Designing a minibinder against a GIY-YIG domain

How does a small protein grip a surface that offers both an open strand edge and a spread of aromatic and aliphatic side chains? The strand calls for backbone hydrogen bonds in register, while the side chains call for partners of complementary shape. That is the problem posed by our target, a GIY-YIG domain-containing protein from Candidatus Roizmanbacteria.

Here is the target: MFYVYVLLSGDNRSYIGCCFDLKERFKLHQKGKVDATKSRLPVKLATYFAFSDKYTAFNFEKYLKSGSGRGFIKNII

And here is the 70-residue starting binder: QEIVLTPEADGNTVEIYVPSRKVANEKALSILVRELKRQLPGKKIRFIPLDGEKFSEEQREIIERVLREN

Every structure and every effect on binding that follows is a computational prediction, not a measurement.

The binder's first strand pairs with the target around Tyr48 and Ala50. Its N-terminal loop lies across target Leu22, Lys23 and Phe26, and its first helix covers target Phe60, Tyr63 and Phe72. At each step we compare a variant with the parent sequence, meaning the best design so far.

We begin with E15A+I16Y+Y17R+K22R. Binder Glu15 and Tyr17 pair with the target strand, Ile16 rests on target Phe49, and Lys22 meets target Ile76 and Ile77. As modeled, the set appears to impair binding severely. The strand pairing survives and the new Tyr16 also reaches target Thr47, but Arg22 shifts toward target Lys74 and Asn75, and both it and binder Val18 let go of target Ile76. That lost packing may matter, though no single substitution can be blamed.

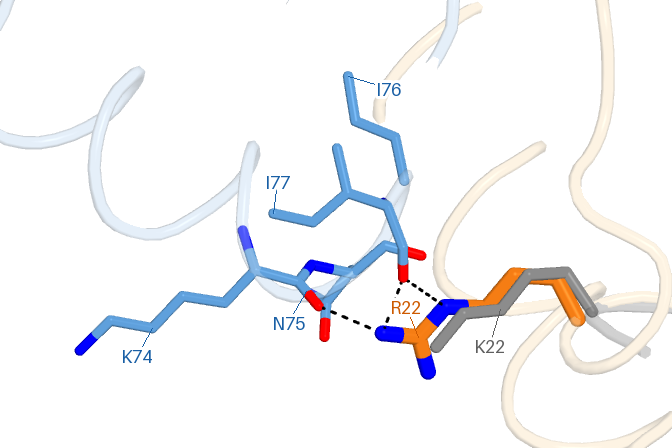
K22R beside target Lys74, Asn75, Ile76 and Ile77, with the old side chain in gray, the new one in orange and the target in blue. The close-ups each come from a single predicted structure, whose polar contacts are dashed; the discussion ignores those that don't recur across predictions.

Next comes E8K, at a binder loop glutamate that only grazes target Met1. The computed verdict is that it seems to help binding, so it enters the parent sequence. The lysine is just as peripheral. Elsewhere, binder Gln1 picks up target Lys44 and binder Ile3 leaves target Tyr48. The charge reversal could play a part, but the contacts do not explain the gain.

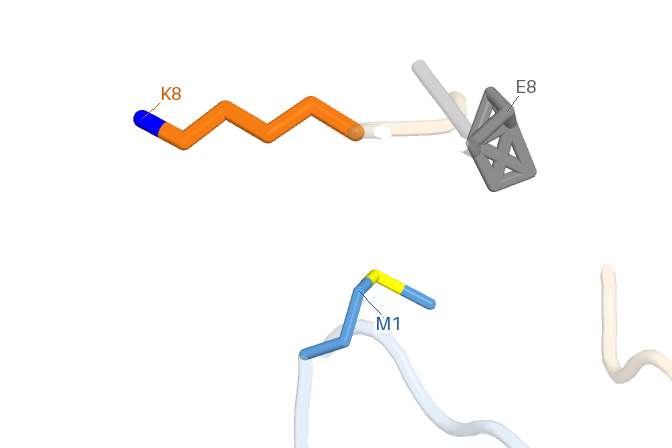
E8K with target Met1.

Y17H changes the binder tyrosine that lies on target Tyr48 and bonds through its backbone to target Thr47 and Tyr48. It has essentially no predicted effect on binding, and tyrosine stays. Histidine preserves those interactions and adds a hydrogen bond to Tyr48, so a smaller ring seems sufficient and the extra bond buys nothing evident.

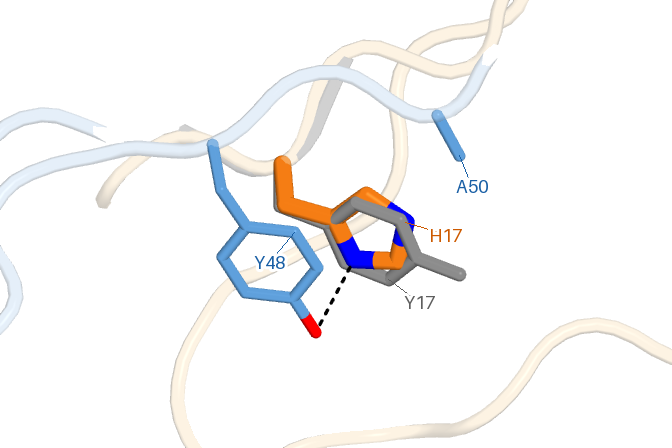
Y17H with target Tyr48 and Ala50.

Q39I moves us to the binder helix, where glutamine leans on target Tyr63. Per the model, it probably impairs recognition of the target, and by a wide margin. Isoleucine touches target Phe60 as well as Tyr63, yet binder Gly11 loses its hydrogen bond to target Ser52, and binder Val18 loses target Ile76. A stiff, beta-branched side chain may seat the helix differently, with costs some distance away.

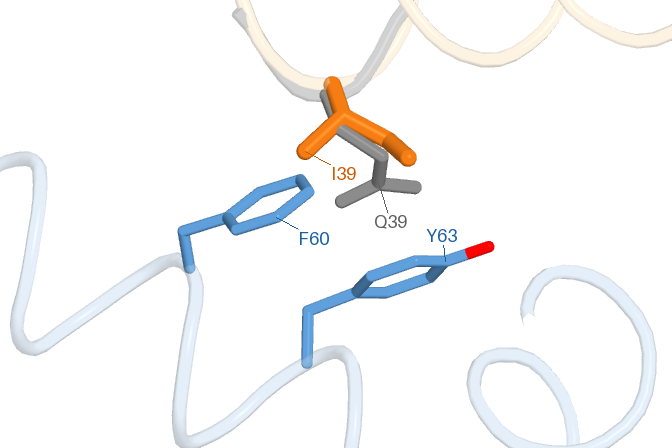
Q39I with target Phe60 and Tyr63.

Y17F removes the hydroxyl from the binder ring that rests on target Tyr48. The predicted complex is about as stable as before, and the parent sequence stands. Phenylalanine keeps both the packing and the backbone bonds, which suggests that the hydroxyl is dispensable.

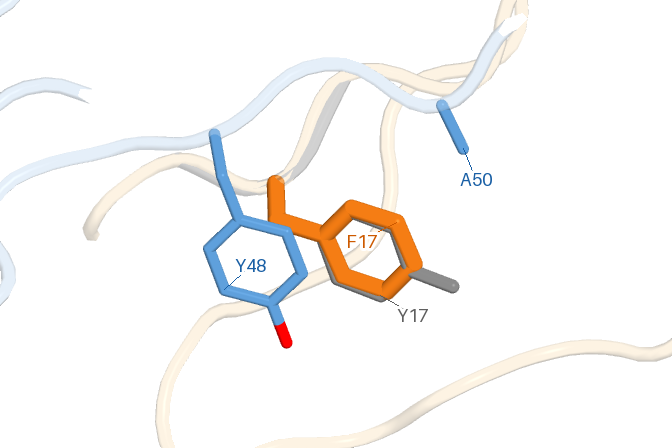
Y17F with target Tyr48 and Ala50.

Now consider E15I+K22R+L32I+I45L. Binder Glu15 pairs with target Ala50, Lys22 meets target Ile76 and Ile77, Leu32 sits against target Phe72, Asn75 and Ile76, and Ile45 has no lasting target contact. Introduced together, these are predicted to improve binding, and all four join the parent sequence. Ile15 and Ile32 keep their predecessors' partners, and Leu45 stays off the interface. This time Arg22 packs on target Ile76 while bonding to the Ile77 backbone. Isoleucine's preference for strands might help at position 15, but the contacts change little and the credit belongs to the group.

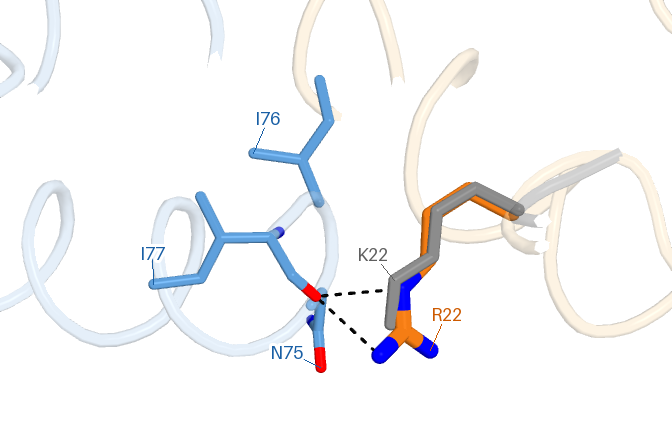
K22R with target Asn75, Ile76 and Ile77.

In A9L+Y17R+R21Y+L50Y, binder Ala9 starts out on target Met1, Tyr17 and Leu50 on target Tyr48, and Arg21 bonded to the target Ile77 backbone. The modeled result is much poorer binding. Leu9 extends to target Phe51 and Ser52, Arg17 and Tyr21 retain the old contacts, and Tyr50 trades its packing on Tyr48 for a bond to the target Ala46 backbone. Poorer nonpolar cover for Tyr48 is one possible cause among several.

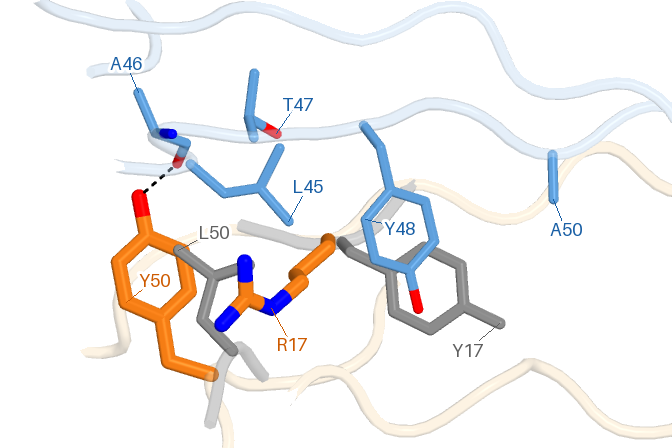
Y17R+L50Y with target Leu45, Ala46, Thr47, Tyr48 and Ala50.

D51P replaces a binder loop aspartate that has no consistent partner on the target. In the prediction it seems binding-neutral, and it is not kept. Proline now touches target Tyr48, and the binder's N-terminal loop gains contacts too. Evidently a larger set of contacts need not make a better interface.

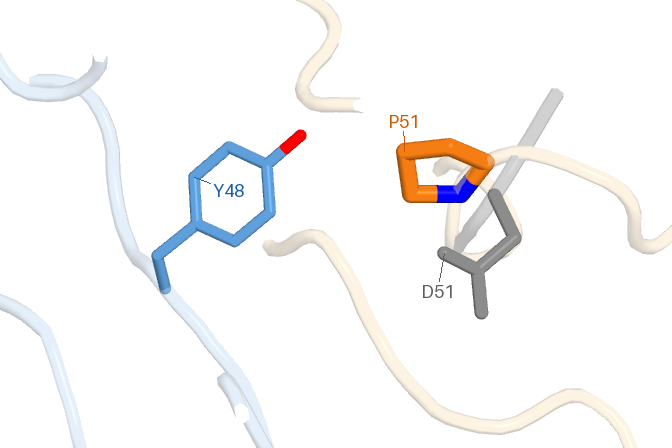
D51P with target Tyr48.

T6G strips the side chain from a binder threonine that just brushes target Met1 and Tyr3. It has no appreciable effect on computed binding, so threonine remains. Glycine makes no stable contact. Binder Asp10 gains a backbone bond to target Ser52, while binder Leu40 loses target Phe51. The threonine side chain probably contributes little.

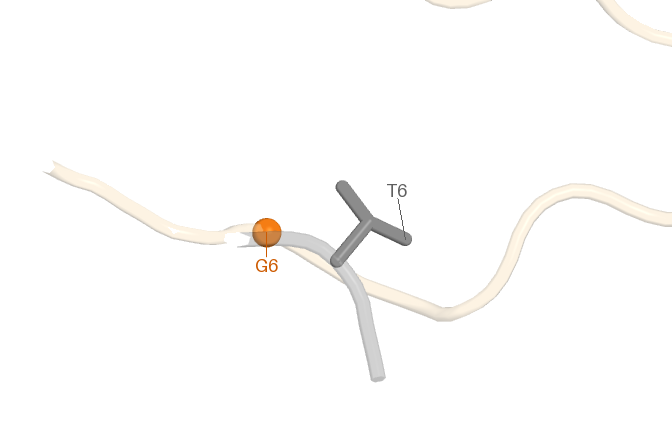
T6G, with no target residue near enough to be drawn.

I3F+I15E+R22I+L40F spans much of the interface. Binder Ile3 nestles among target Leu22, Lys23, Phe26 and Leu45, and Ile15 pairs with target Ala50. Binder Arg22 holds target Ile76 and Ile77, and Leu40 touches target Phe51 and Phe60. According to the model, recognition probably suffers greatly. The variant cannot be placed reliably on the target, so we have no new contacts to read. Crowding by the phenylalanines and loss of the arginine are both plausible causes, but remain guesses.

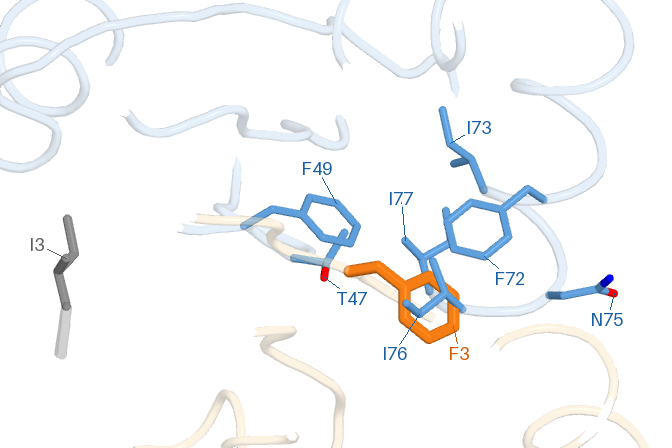
I3F, with the variant laid onto the earlier design's pose, near target Thr47, Phe49, Phe72, Ile76 and Ile77.

R22F changes only the binder arginine that packs on target Ile76 and bonds to the backbone of target Ile77. The predicted outcome is a less stable complex. Phenylalanine still touches Ile76, but the hydrogen bond disappears and binder Val18 slips off Ile76. Ile77 ends the target chain as modeled, and a long, positively charged donor plausibly suits that terminus better than a nonpolar ring.

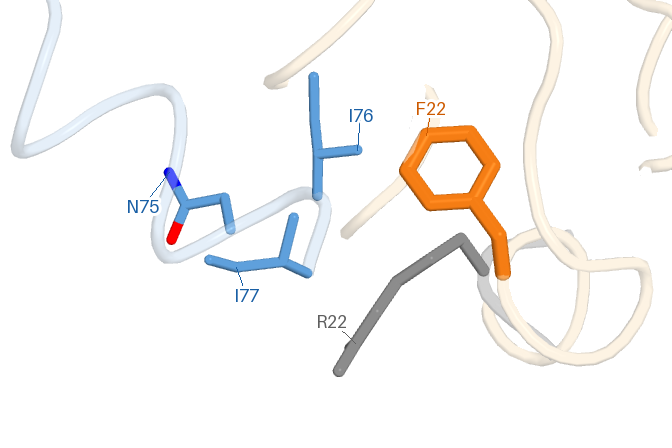
R22F with target Asn75, Ile76 and Ile77.

E35Q alters a binder helix glutamate that hydrogen-bonds to target Tyr63 and packs against both it and target Phe72. In this binder, the substitution is expected to leave binding much as it was, and glutamate stays. Glutamine gives up Tyr63, keeps Phe72 and bonds to target Asn75. The negative charge seems optional, perhaps because one polar contact stands in for another.

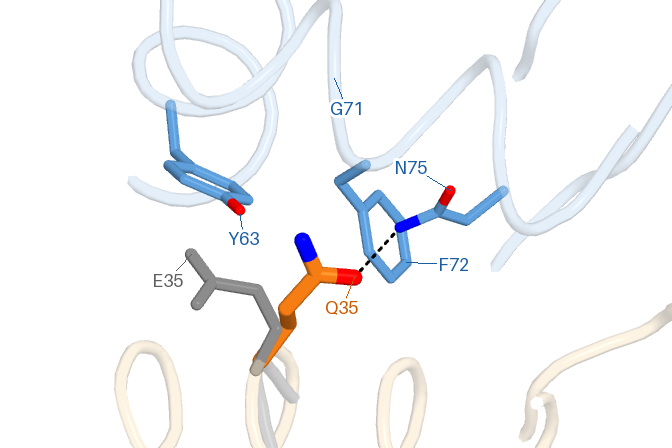
E35Q with target Tyr63, Gly71, Phe72 and Asn75.

E35M takes the same glutamate, with its hold on target Tyr63 and Phe72, to methionine. The modeled variant appears to bind less well. Methionine retains only Phe72 and forms no replacement hydrogen bond. Since glutamine also leaves Tyr63 without penalty, the likelier problem is having no polar partner at all.

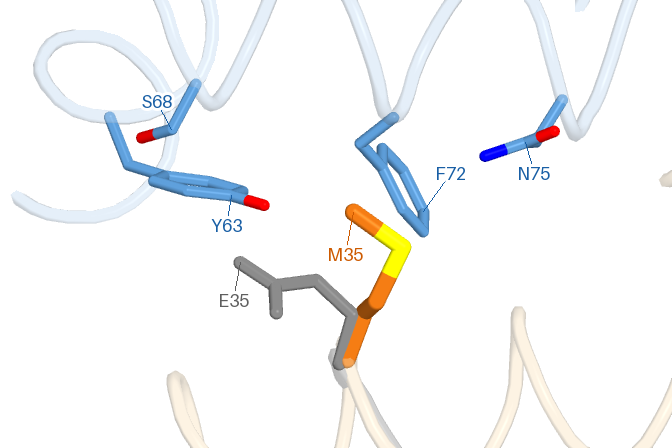
E35M with target Tyr63, Ser68, Phe72 and Asn75.

We turn to Q1S+P7V+Y17R+L40I. Binder Gln1 bonds to and packs on target Leu45, Pro7 skims target Met1, Tyr17 pairs with the target strand, and Leu40 meets target Phe51 and Phe60. The calculation suggests that this hurts binding badly. Ile40 keeps its partners, but the binder docks differently. Its N-terminal segment takes over the strand edge, with Val7 pairing to target Tyr48 and Ala50, while Ser1 and Arg17 disengage and Ile3 leaves its hydrophobic patch. Removing proline frees a backbone NH, which may enable this rival pairing.

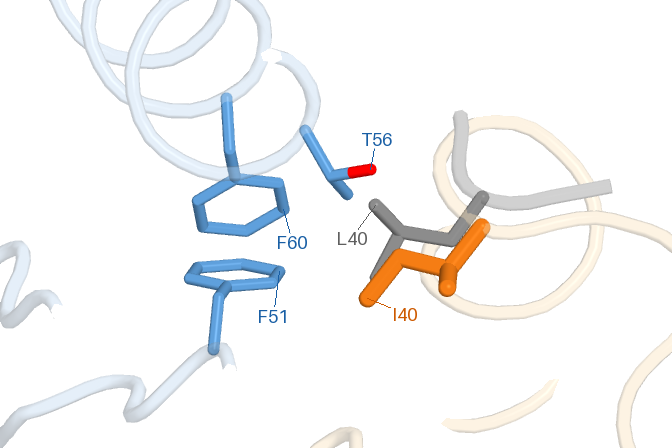
L40I with target Phe51, Thr56 and Phe60.

E35F puts a ring in place of the binder glutamate that bonds to target Tyr63 and lies on target Phe72. It weakens predicted binding. Despite its aromatic neighbors, phenylalanine packs only on Phe72. Like methionine, it offers no hydrogen bond to target Tyr63 or Asn75, which supports the idea that this position needs polarity.

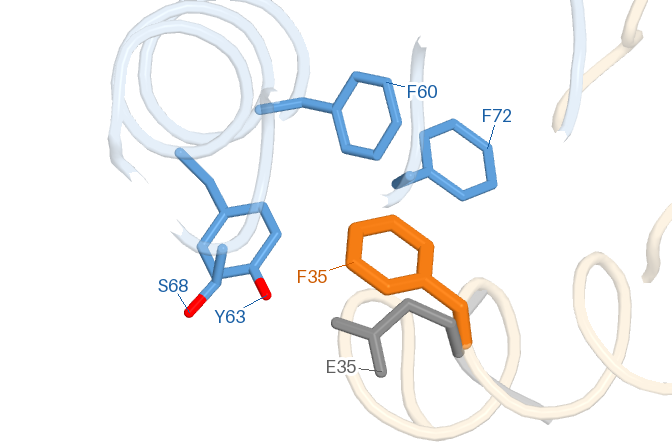
E35F with target Phe60, Tyr63, Ser68 and Phe72.

In L5F+P7T+Y17F+E35A, binder Leu5 starts against target Tyr3, Leu22 and Lys23, and Pro7 lies near target Met1. Binder Tyr17 is on target Tyr48, and Glu35 on target Tyr63 and Phe72. Per the model, the combination probably impairs recognition. The binder again changes its placement: Thr7 pairs with target Tyr48 and Ala50, Phe5 moves to target Thr47, Phe49 and Ile76, and Phe17 loses contact. Ala35 keeps only Phe72. Both rearranged variants lack Pro7, so that proline may protect the original pairing, although it is never changed alone.

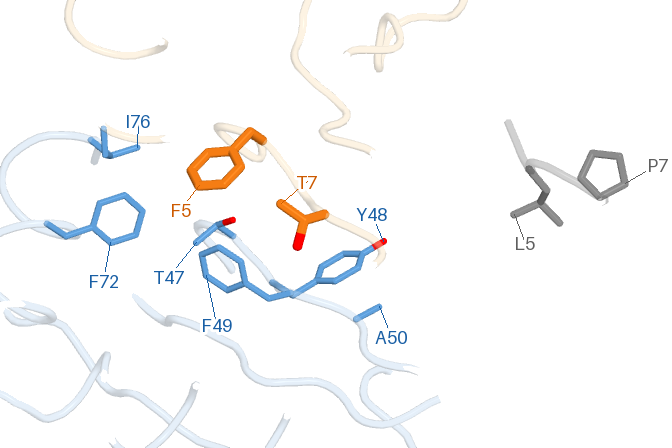
L5F+P7T, with the old binder laid onto the new pose, near target Thr47, Tyr48, Phe49, Ala50, Phe72 and Ile76.

A9L+D10N+N12Q+L36M involves binder Ala9 on target Met1, Asp10 and Asn12 at the fringe of target Ser52, and Leu36 against target Phe60 and Phe72. The outcome is a large predicted destabilization of the complex. Leu9 and Gln12 keep the old contacts, Asn10 bonds through its backbone to Ser52, and Met36 adds target Phe49. These contacts do not account for the decline. A9L appears in an earlier unfavorable set too, but is never isolated.

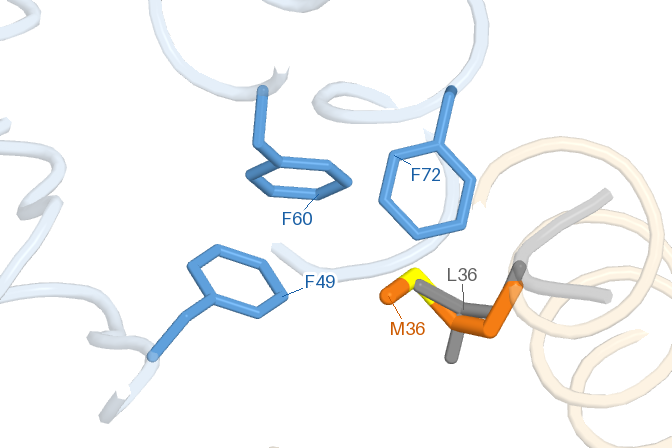
L36M with target Phe49, Phe60 and Phe72.

The best design overall therefore carries E8K+E15I+K22R+L32I+I45L. It is predicted to bind better than the starting binder, and its interface is modeled with confidence.

Its sequence is: QEIVLTPKADGNTVIIYVPSRRVANEKALSIIVRELKRQLPGKKLRFIPLDGEKFSEEQREIIERVLREN

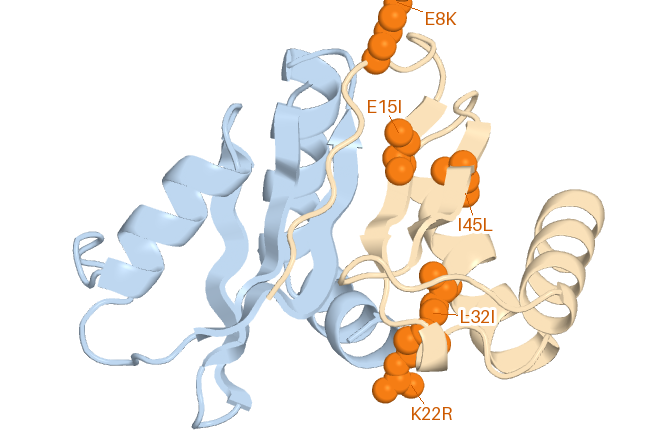
The whole final complex, with the target in pale blue, the binder in pale orange and the side chains that differ from the start as orange spheres.

So what does this target want? The predictions favor a binder strand paired with target Tyr48 and Ala50 through positions 15 and 17, with a ring at 17, where tyrosine, phenylalanine and histidine all serve. Around it, the best design uses aliphatic side chains: Ile3 and Leu5 on the patch around target Leu22, Val14, Ile16 and Val18 on target Phe51, Phe49 and Ile76, and Ile32, Leu36 and Leu40 over target Phe72 and Phe60. Most of these are supported by the modeled structure rather than by individual substitutions.

At the margins, the predictions favor polar side chains: arginine or lysine at binder position 22 for the target's C-terminus, glutamate or glutamine at 35 for target Tyr63 or Asn75, and glutamine at 39. They also prefer lysine to glutamate at 8, for reasons that remain unclear. They argue against phenylalanine at 22, methionine or phenylalanine at 35, and isoleucine at 39. More tentatively, because the evidence comes only from combined substitutions, they advise against arginine at 17, leucine at 9 and removing Pro7.